# Changing a nanobody against UDP-N-acetylmuramate--L-alanine ligase

An aspartate, small and negatively charged, sits in a loop beside a stretch of hydrophobic side chains on the target, UDP-N-acetylmuramate--L-alanine ligase from Candidatus Oscillibacter excrementigallinarum. The binder was a nanobody (VHH). Every interface described here came from a model, and every effect on binding was predicted from it, with nothing measured.

Target sequence: MAKELPYKRVVLAFQPHTYSRTAKLFDRFVEELKLADAAIVAEIYAARETNTIGISSGDLCKKVPGSVYCSNLEQVTDRLRAIAQPGDLVLTVGAGDIYRAGEALLKE

Starting nanobody: QVQLVESGGGLVQAGGSLRLSCAASGYTSNFQYMGWFRQAPGKEREGVAAMFFIFGIPLYADSVKGRFTISRDKGKNTVYLQMDSLKPEDTATYYCAAKDKIGFSLSDLHWGQGTQVTVSS

This is the structural model for those sequences.
């Protein structure tokens, strides 16, 4: 909620959608992830794609110092619980189920 | 040195619309967000809307949801606030603000000088 601005920090949980889209937008995703105070990156949601490119969210994390790779949404939830503090804004961005791991819950 | 320049304020009748803009100039790093605060006489400054540059995520105060829309100029440090269905209680000085990643209090924001919005009944 904007009345609570500024938040202490912005925590981002991001899951890229599809391998081809992630490859196409790779540099943009790196720039976006660098804007967060803490970034958690879930493995690319394949949808119906096969990973013929050989790309992974780990490749994004290599370009964003301090970011954390999670192979699944359970790991995202665990990581959010471990690092989230009162006053944080938690942003969830990307493929379908990432929002279940967290929303702006840290208005708590 | 960062400068924020607001424009678009004025006098409007209730139910009317205004569009505010804010451009950042001078030394600018990648801001985490740009947004709008407002302050009516005798009241504390309150957050109205913000554009988080992380994937262009907007955030609104409940009192303005559905009436105000924040947007940004892609690739620039410029934000706009479209204010529709204005009410007399929206009367205030509107301040543009920007945050880089340092600090988290109101004193840690870069501020514009403000633009007056007056909504008459």

Residues are numbered sequentially along each chain, without an antibody numbering scheme. In the starting model, the nanobody's CDR2 lay across the target's hydrophobic strands and an adjoining helix, while CDR1 and CDR3 approached the loop carrying that aspartate, Asp37. Each mutant was made from the best design so far, called the reference, and compared with it. All changes were to the nanobody.

## 1. Phe55 to Ser and Lys99 to Met

Changing Phe55 to Ser in CDR2 and Lys99 to Met in CDR3 was expected to hurt binding severely. Phe55 had nestled against the target's Phe14, Phe29, Glu32 and Val93, with a hydrogen bond from its backbone to Glu32, whereas Lys99 only grazed the target's Tyr7. The mutant could not be placed reliably. Serine is too small and polar to replace an aromatic ring, which made it the likelier cause, though the two changes were not separated.

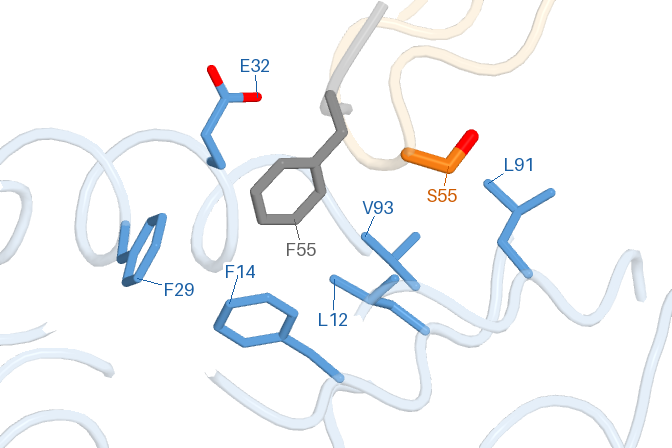
Phe55 to Ser, laid onto the reference pose near the target's Phe14, Phe29, Glu32 and Val93, with the old side chain gray, the new one orange and target residues blue. Dashes in these pictures mark polar contacts in a single prediction; the text goes by what most predictions agree on, which may be fewer bonds.

## 2. Asn30 to Ile and Ile54 to Leu

Asn30 to Ile in CDR1, together with Ile54 to Leu in CDR2, was expected to make little difference. Position 30 drew back from the target's Leu35. Leu54 kept isoleucine's contacts with the target's Leu12, Leu35, Ala36 and Leu91 but lost Val10, while the binder's Phe55 gained target Leu12 and its Leu59 gained target Leu89. A hydrophobic side chain of the same size seemed acceptable at position 54. The starting design remained the reference.

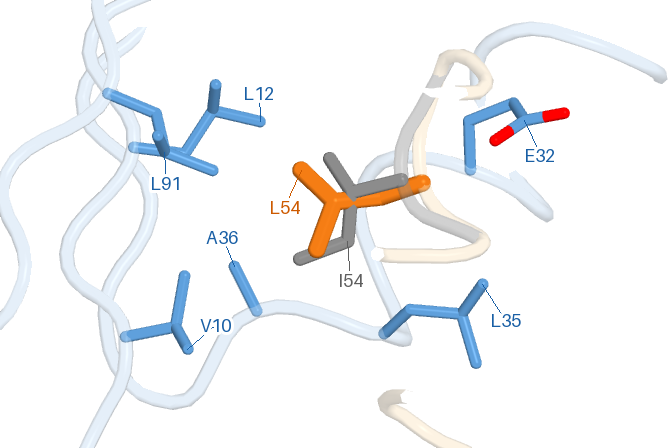
Ile54 to Leu among the target's Val10, Leu12, Leu35, Ala36 and Leu91.

## 3. Phe55 to His and Ser105 to Ala

A large loss was expected from Phe55 to His combined with Ser105 to Ala in CDR3. Ser105 had merely brushed the target's Pro6, and the mutant had no dependable pose. Histidine keeps a ring but brings polar nitrogens, probably a poor match for the target's Phe14, Phe29 and Val93. A contribution from Ala105 could not be excluded.

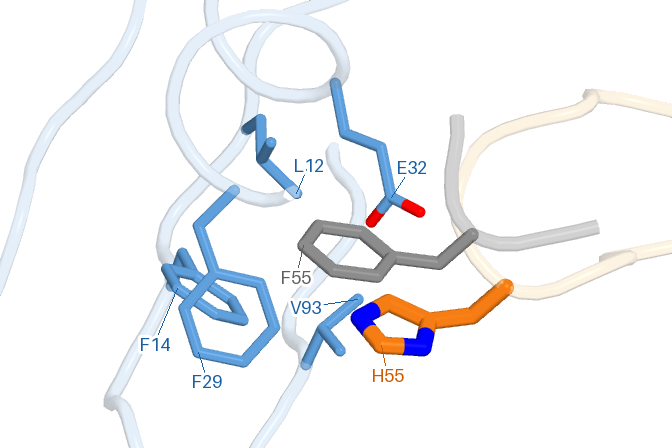
Phe55 to His beside the target's Leu12, Phe14, Phe29, Glu32 and Val93.

## 4. Ile54 to Trp

On its own, Ile54 to Trp was expected to hurt badly. Isoleucine had fitted among the target's Val10, Leu12, Leu35, Ala36 and Leu91, and with tryptophan the model settled on no convincing arrangement. Since leucine had been tolerated, the likely problem was a bulky indole in a space suited to a medium aliphatic side chain.

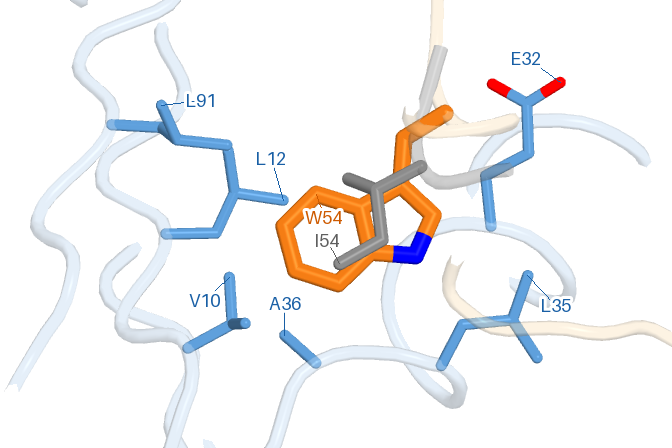
Ile54 to Trp with the target's Val10, Leu12, Leu35, Ala36 and Leu91.

## 5. Ala50 to Ser

Ala50 to Ser, in CDR2, was also expected to hurt greatly. Alanine had made only faint contact with the target's Leu5, yet the serine mutant lacked a trustworthy pose. That contact hardly explains so large an effect. A hydroxyl may have been unwelcome beside the leucine, or may have disturbed the nanobody's own packing.

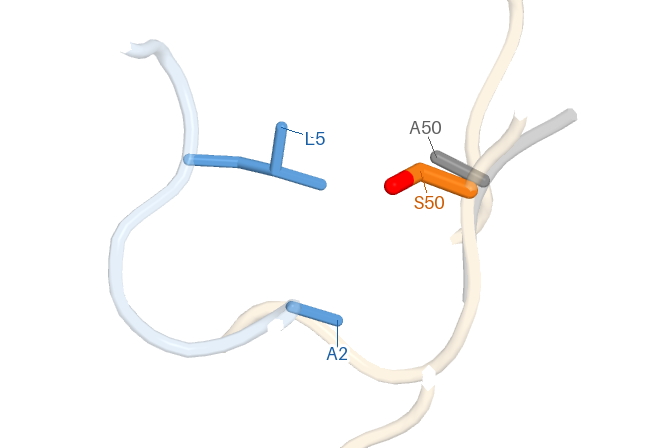
Ala50 to Ser, laid onto the reference pose near the target's Ala2 and Leu5.

## 6. Phe53 to Trp and Phe55 to Leu

The CDR2 pair Phe53 to Trp and Phe55 to Leu was expected to hurt. Phe53 had skimmed the target's Glu32 and Leu35, and the mutant's placement was uncertain. Leucine preserves hydrophobicity at position 55 but lacks a flat ring to set against the target's phenylalanines. The drop was smaller than with serine or histidine, consistent with a preference for nonpolar side chains, although each mutant carried a different second change.

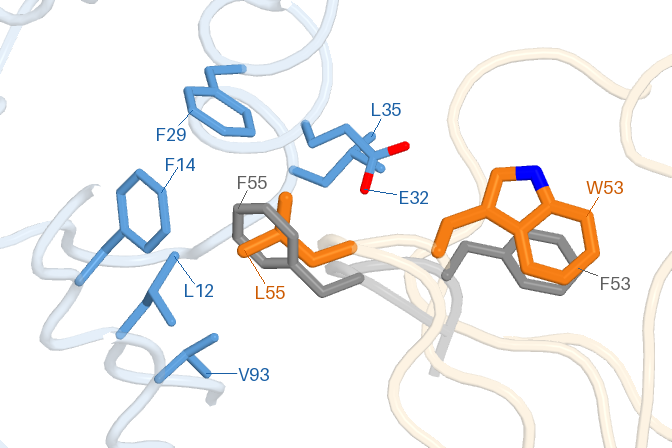
Phe53 to Trp and Phe55 to Leu near the target's Phe14, Phe29, Glu32, Leu35 and Val93.

## 7. Gln32 to Arg and Tyr33 to Asn

In CDR1, Gln32 to Arg with Tyr33 to Asn was expected to hurt severely. Gln32 had touched the target's Val10 and hydrogen-bonded to Asp37 and the backbone of Leu35, while Tyr33 rested on the target's Leu5. No reliable complex emerged. Either the altered hydrogen-bonding group or the lost ring could have been responsible.

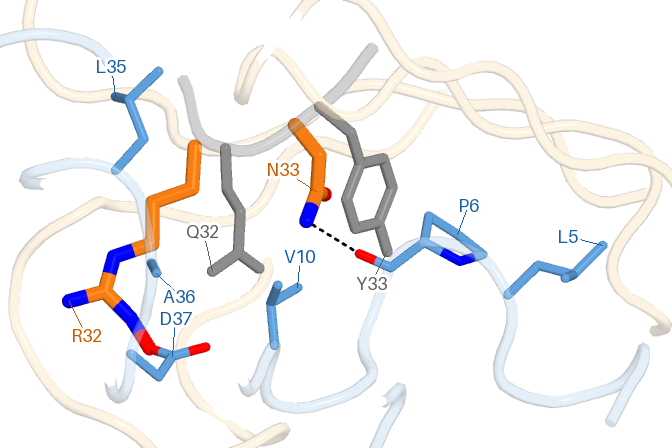
Gln32 to Arg and Tyr33 to Asn near the target's Leu5, Val10, Leu35 and Asp37.

## 8. Gln32 to Arg

With Gln32 to Arg alone, the expected harm was again large. The pose was once more unresolved, so this change was enough without Asn33. Arginine might seem a natural partner for the target's Asp37, but it probably could not reproduce the fit of the shorter, neutral glutamine between that carboxylate, the Leu35 backbone and Val10.

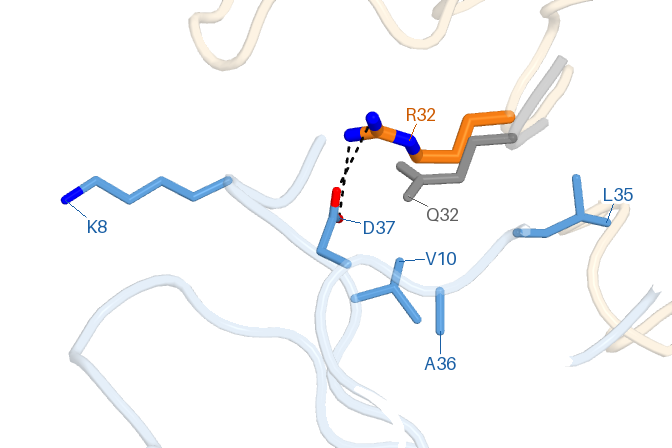
Gln32 to Arg beside the target's Val10, Leu35, Ala36 and Asp37.

## 9. Phe31 to Tyr and Tyr33 to Arg

Phe31 to Tyr and Tyr33 to Arg, both in CDR1, were expected to hurt. Phe31 had lain at the fringe of the target's Leu35, and the mutant could not be positioned with confidence. Arginine at position 33 put a charge where a ring had covered the target's Leu5, close to the positive Lys8. That was a plausible cost, but it was not isolated from Tyr31.

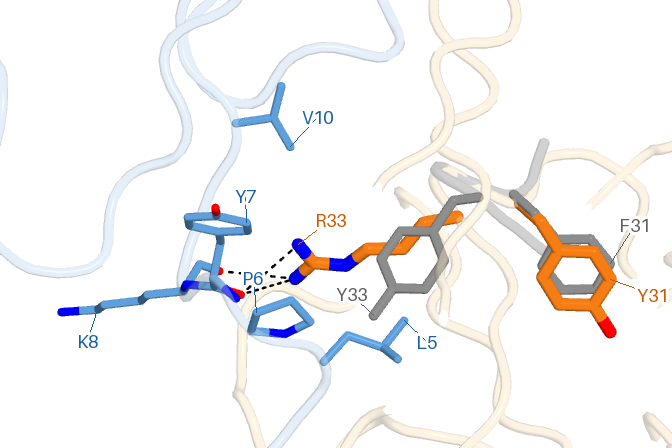
Phe31 to Tyr and Tyr33 to Arg, with the target's Leu5, Pro6, Tyr7, Lys8 and Val10.

## 10. Lys101 to Glu

Reversing a CDR3 charge, Lys101 to Glu, was expected to hurt. Lysine had hydrogen-bonded to the target backbone at Lys34 and Ala36 and leaned against Asp37. The mutant gave no firm pose. Glutamate cannot donate hydrogen bonds to backbone carbonyls and would likely be repelled by the aspartate.

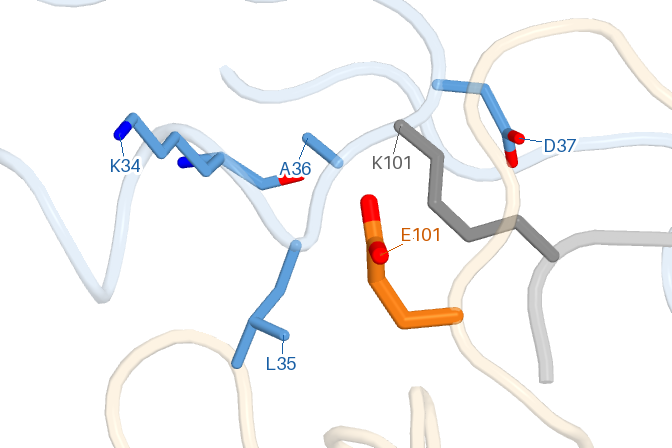
Lys101 to Glu, laid onto the reference pose by the target's Lys34, Leu35, Ala36 and Asp37.

## 11. Phe31 to Ile

Phe31 to Ile was expected to help, and this mutant became the reference. Both side chains made only glancing contact with the target's Leu35, so the differences lay elsewhere. The binder's Tyr33 gained contact with target Val10 and a hydrogen bond to the target's Tyr7 backbone, and framework Phe37 reached target Pro6. Meanwhile, the binder's Phe52 and Leu106 lost the target's Leu5 and Pro6, respectively. The smaller residue may have let CDR1 settle differently.

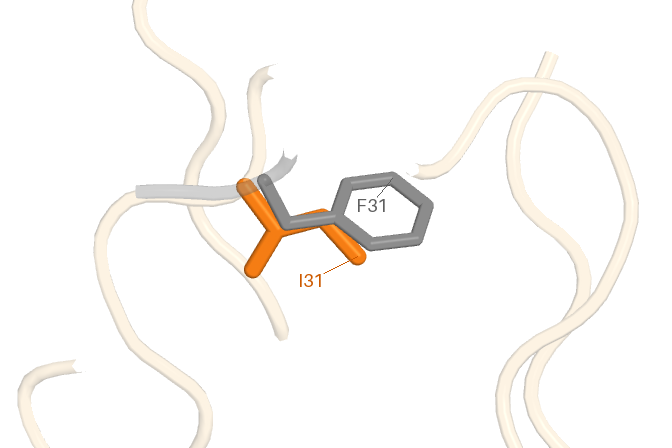
Phe31 to Ile, with no target residue close enough to be drawn.

## 12. Ile102 to Thr

A further gain was expected from Ile102 to Thr in CDR3. Isoleucine had held no lasting contact with the target. Threonine hydrogen-bonded to the backbone of the target's Lys8 and engaged Asp37 through both its side chain and its backbone. A hydroxyl on a similarly branched side chain apparently suited this polar edge. The new reference carried Ile31 and Thr102.

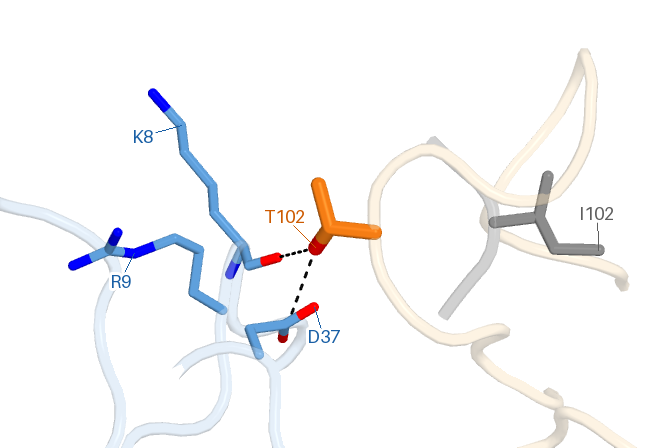
Ile102 to Thr near the target's Lys8, Arg9 and Asp37, with the old binder laid onto the new pose.

## 13. Leu59 to Asn

Leu59 to Asn, in CDR2, was expected to hurt. Leucine had lain against the target's Met1, Ala2 and Tyr7. Asparagine kept Met1 and hydrogen-bonded to the Ala2 backbone but gave up Tyr7. Although the binder's Lys101 gained target Leu35, its Phe52 lost target Val10, and Thr102 lost its side-chain bonds to the target's Lys8 and Asp37. The new hydrogen bond apparently did not repay these losses, and Leu59 stayed.

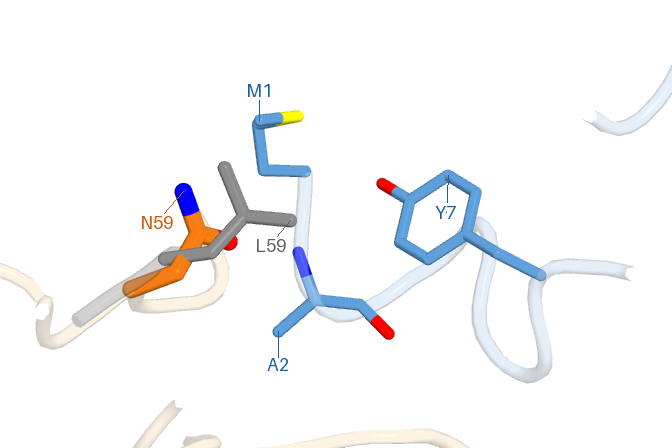
Leu59 to Asn beside the target's Met1, Ala2 and Tyr7.

## 14. Phe53 to Val

Shrinking Phe53 to Val was expected to hurt as well. Either residue only skirted the target's Glu32 and Leu35. The binder gained contacts with the target's Leu12, Met1 and Pro6, but its Gln32 lost target Val10 and the bond to the Leu35 backbone, and Tyr33 lost its bond to the target's Tyr7 backbone. Phe53 may therefore have supported the neighboring CDR1, and it was retained.

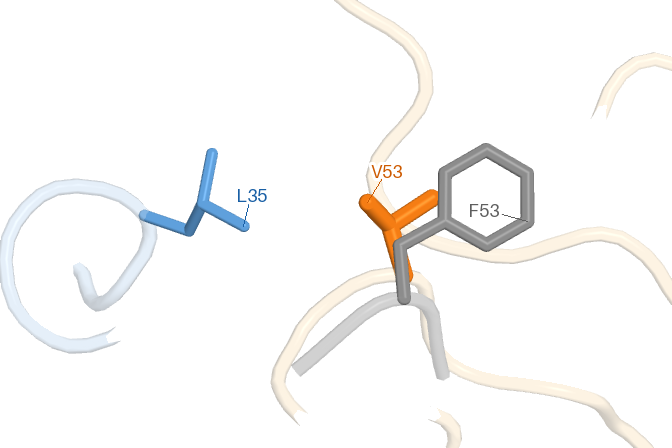
Phe53 to Val near the target's Leu35.

## 15. Asn30 to Glu and Lys99 to Glu

Together, Asn30 to Glu and Lys99 to Glu were expected to hurt badly. In the reference, Asn30 lightly touched the target's Leu35, and Lys99 hydrogen-bonded to the backbone of the target's Lys8. The mutant had no credible pose. Glutamate, like the earlier methionine, lacks lysine's donor group, and Glu30 may also have been repelled by the target's Glu31. Neither explanation was tested alone.

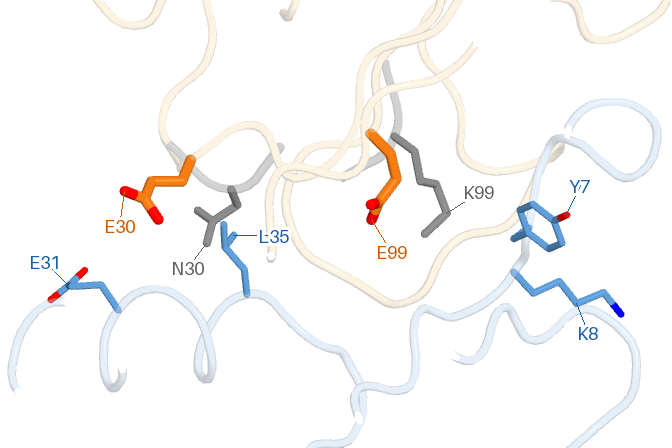
Asn30 to Glu and Lys99 to Glu, laid onto the reference pose near the target's Tyr7, Lys8, Glu31 and Leu35.

## 16. Phe52 to Val and Phe104 to Gly

Phe52 to Val in CDR2, with Phe104 to Gly in CDR3, was expected to help, and both were carried forward. Phe52 had contacted the target's Tyr7, Val10 and Leu89, whereas valine just reached Leu89 and Leu91. Phe104 had no persistent contact by this stage, and glycine came lightly against the target's Lys8, Arg9 and Asp37.

The binder's Thr102 lost its hydrogen bonds, but Lys99 gained side-chain contact with target Lys8, and Lys101 gained target Leu35 and a bond to the Ala36 backbone. Removing two rings may have let the loops reseat, though neither change could be credited separately.

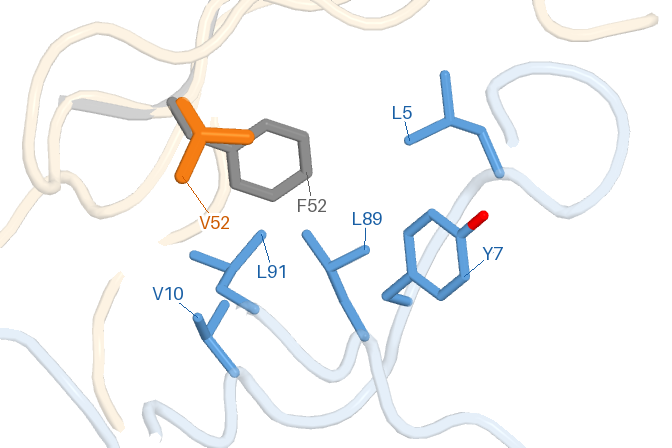
Phe52 to Val with the target's Leu5, Tyr7, Val10, Leu89 and Leu91.

## The final design and what the target wants

That mutant was the best overall, combining Phe31 to Ile, Phe52 to Val, Ile102 to Thr and Phe104 to Gly. It had a confidently modelled interface and was expected to bind far better than the start.

Final nanobody: QVQLVESGGGLVQAGGSLRLSCAASGYTSNIQYMGWFRQAPGKEREGVAAMVFIFGIPLYADSVKGRFTISRDKGKNTVYLQMDSLKPEDTATYYCAAKDKTGGSLSDLHWGQGTQVTVSS

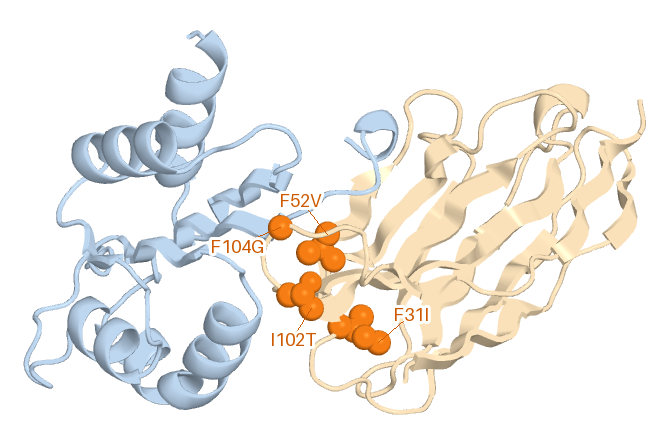
The final complex, with the target pale blue, the binder pale orange and side chains that differ from the start shown as orange spheres.

The predictions favored a hydrophobic CDR2 tip on the binder: phenylalanine at 55 against the target's Phe14, Phe29 and Val93, and a medium aliphatic residue at 54 between its Leu12, Leu35 and Leu91. Nonpolar Ala50 and Leu59 were preferred to the polar replacements tried, and Tyr33 and framework Phe37 covered the target's Leu5.

Around the target's Asp37 and nearby backbone, they favored well-placed hydrogen-bond donors, chiefly the binder's Gln32 and Lys101, with Lys99 reaching the target's Lys8. Threonine was favored over isoleucine at 102, although in the final model the backbone of the binder's Gly103 bonded to Asp37 in its place. Smaller residues were favored at 31 and, as a pair, at 52 and 104, but not at 53.

The predictions argued against tryptophan at 54, arginine at 32 and glutamate at 101. Less directly, because those changes came in pairs, they also discouraged replacing Phe55, Tyr33 or Lys99.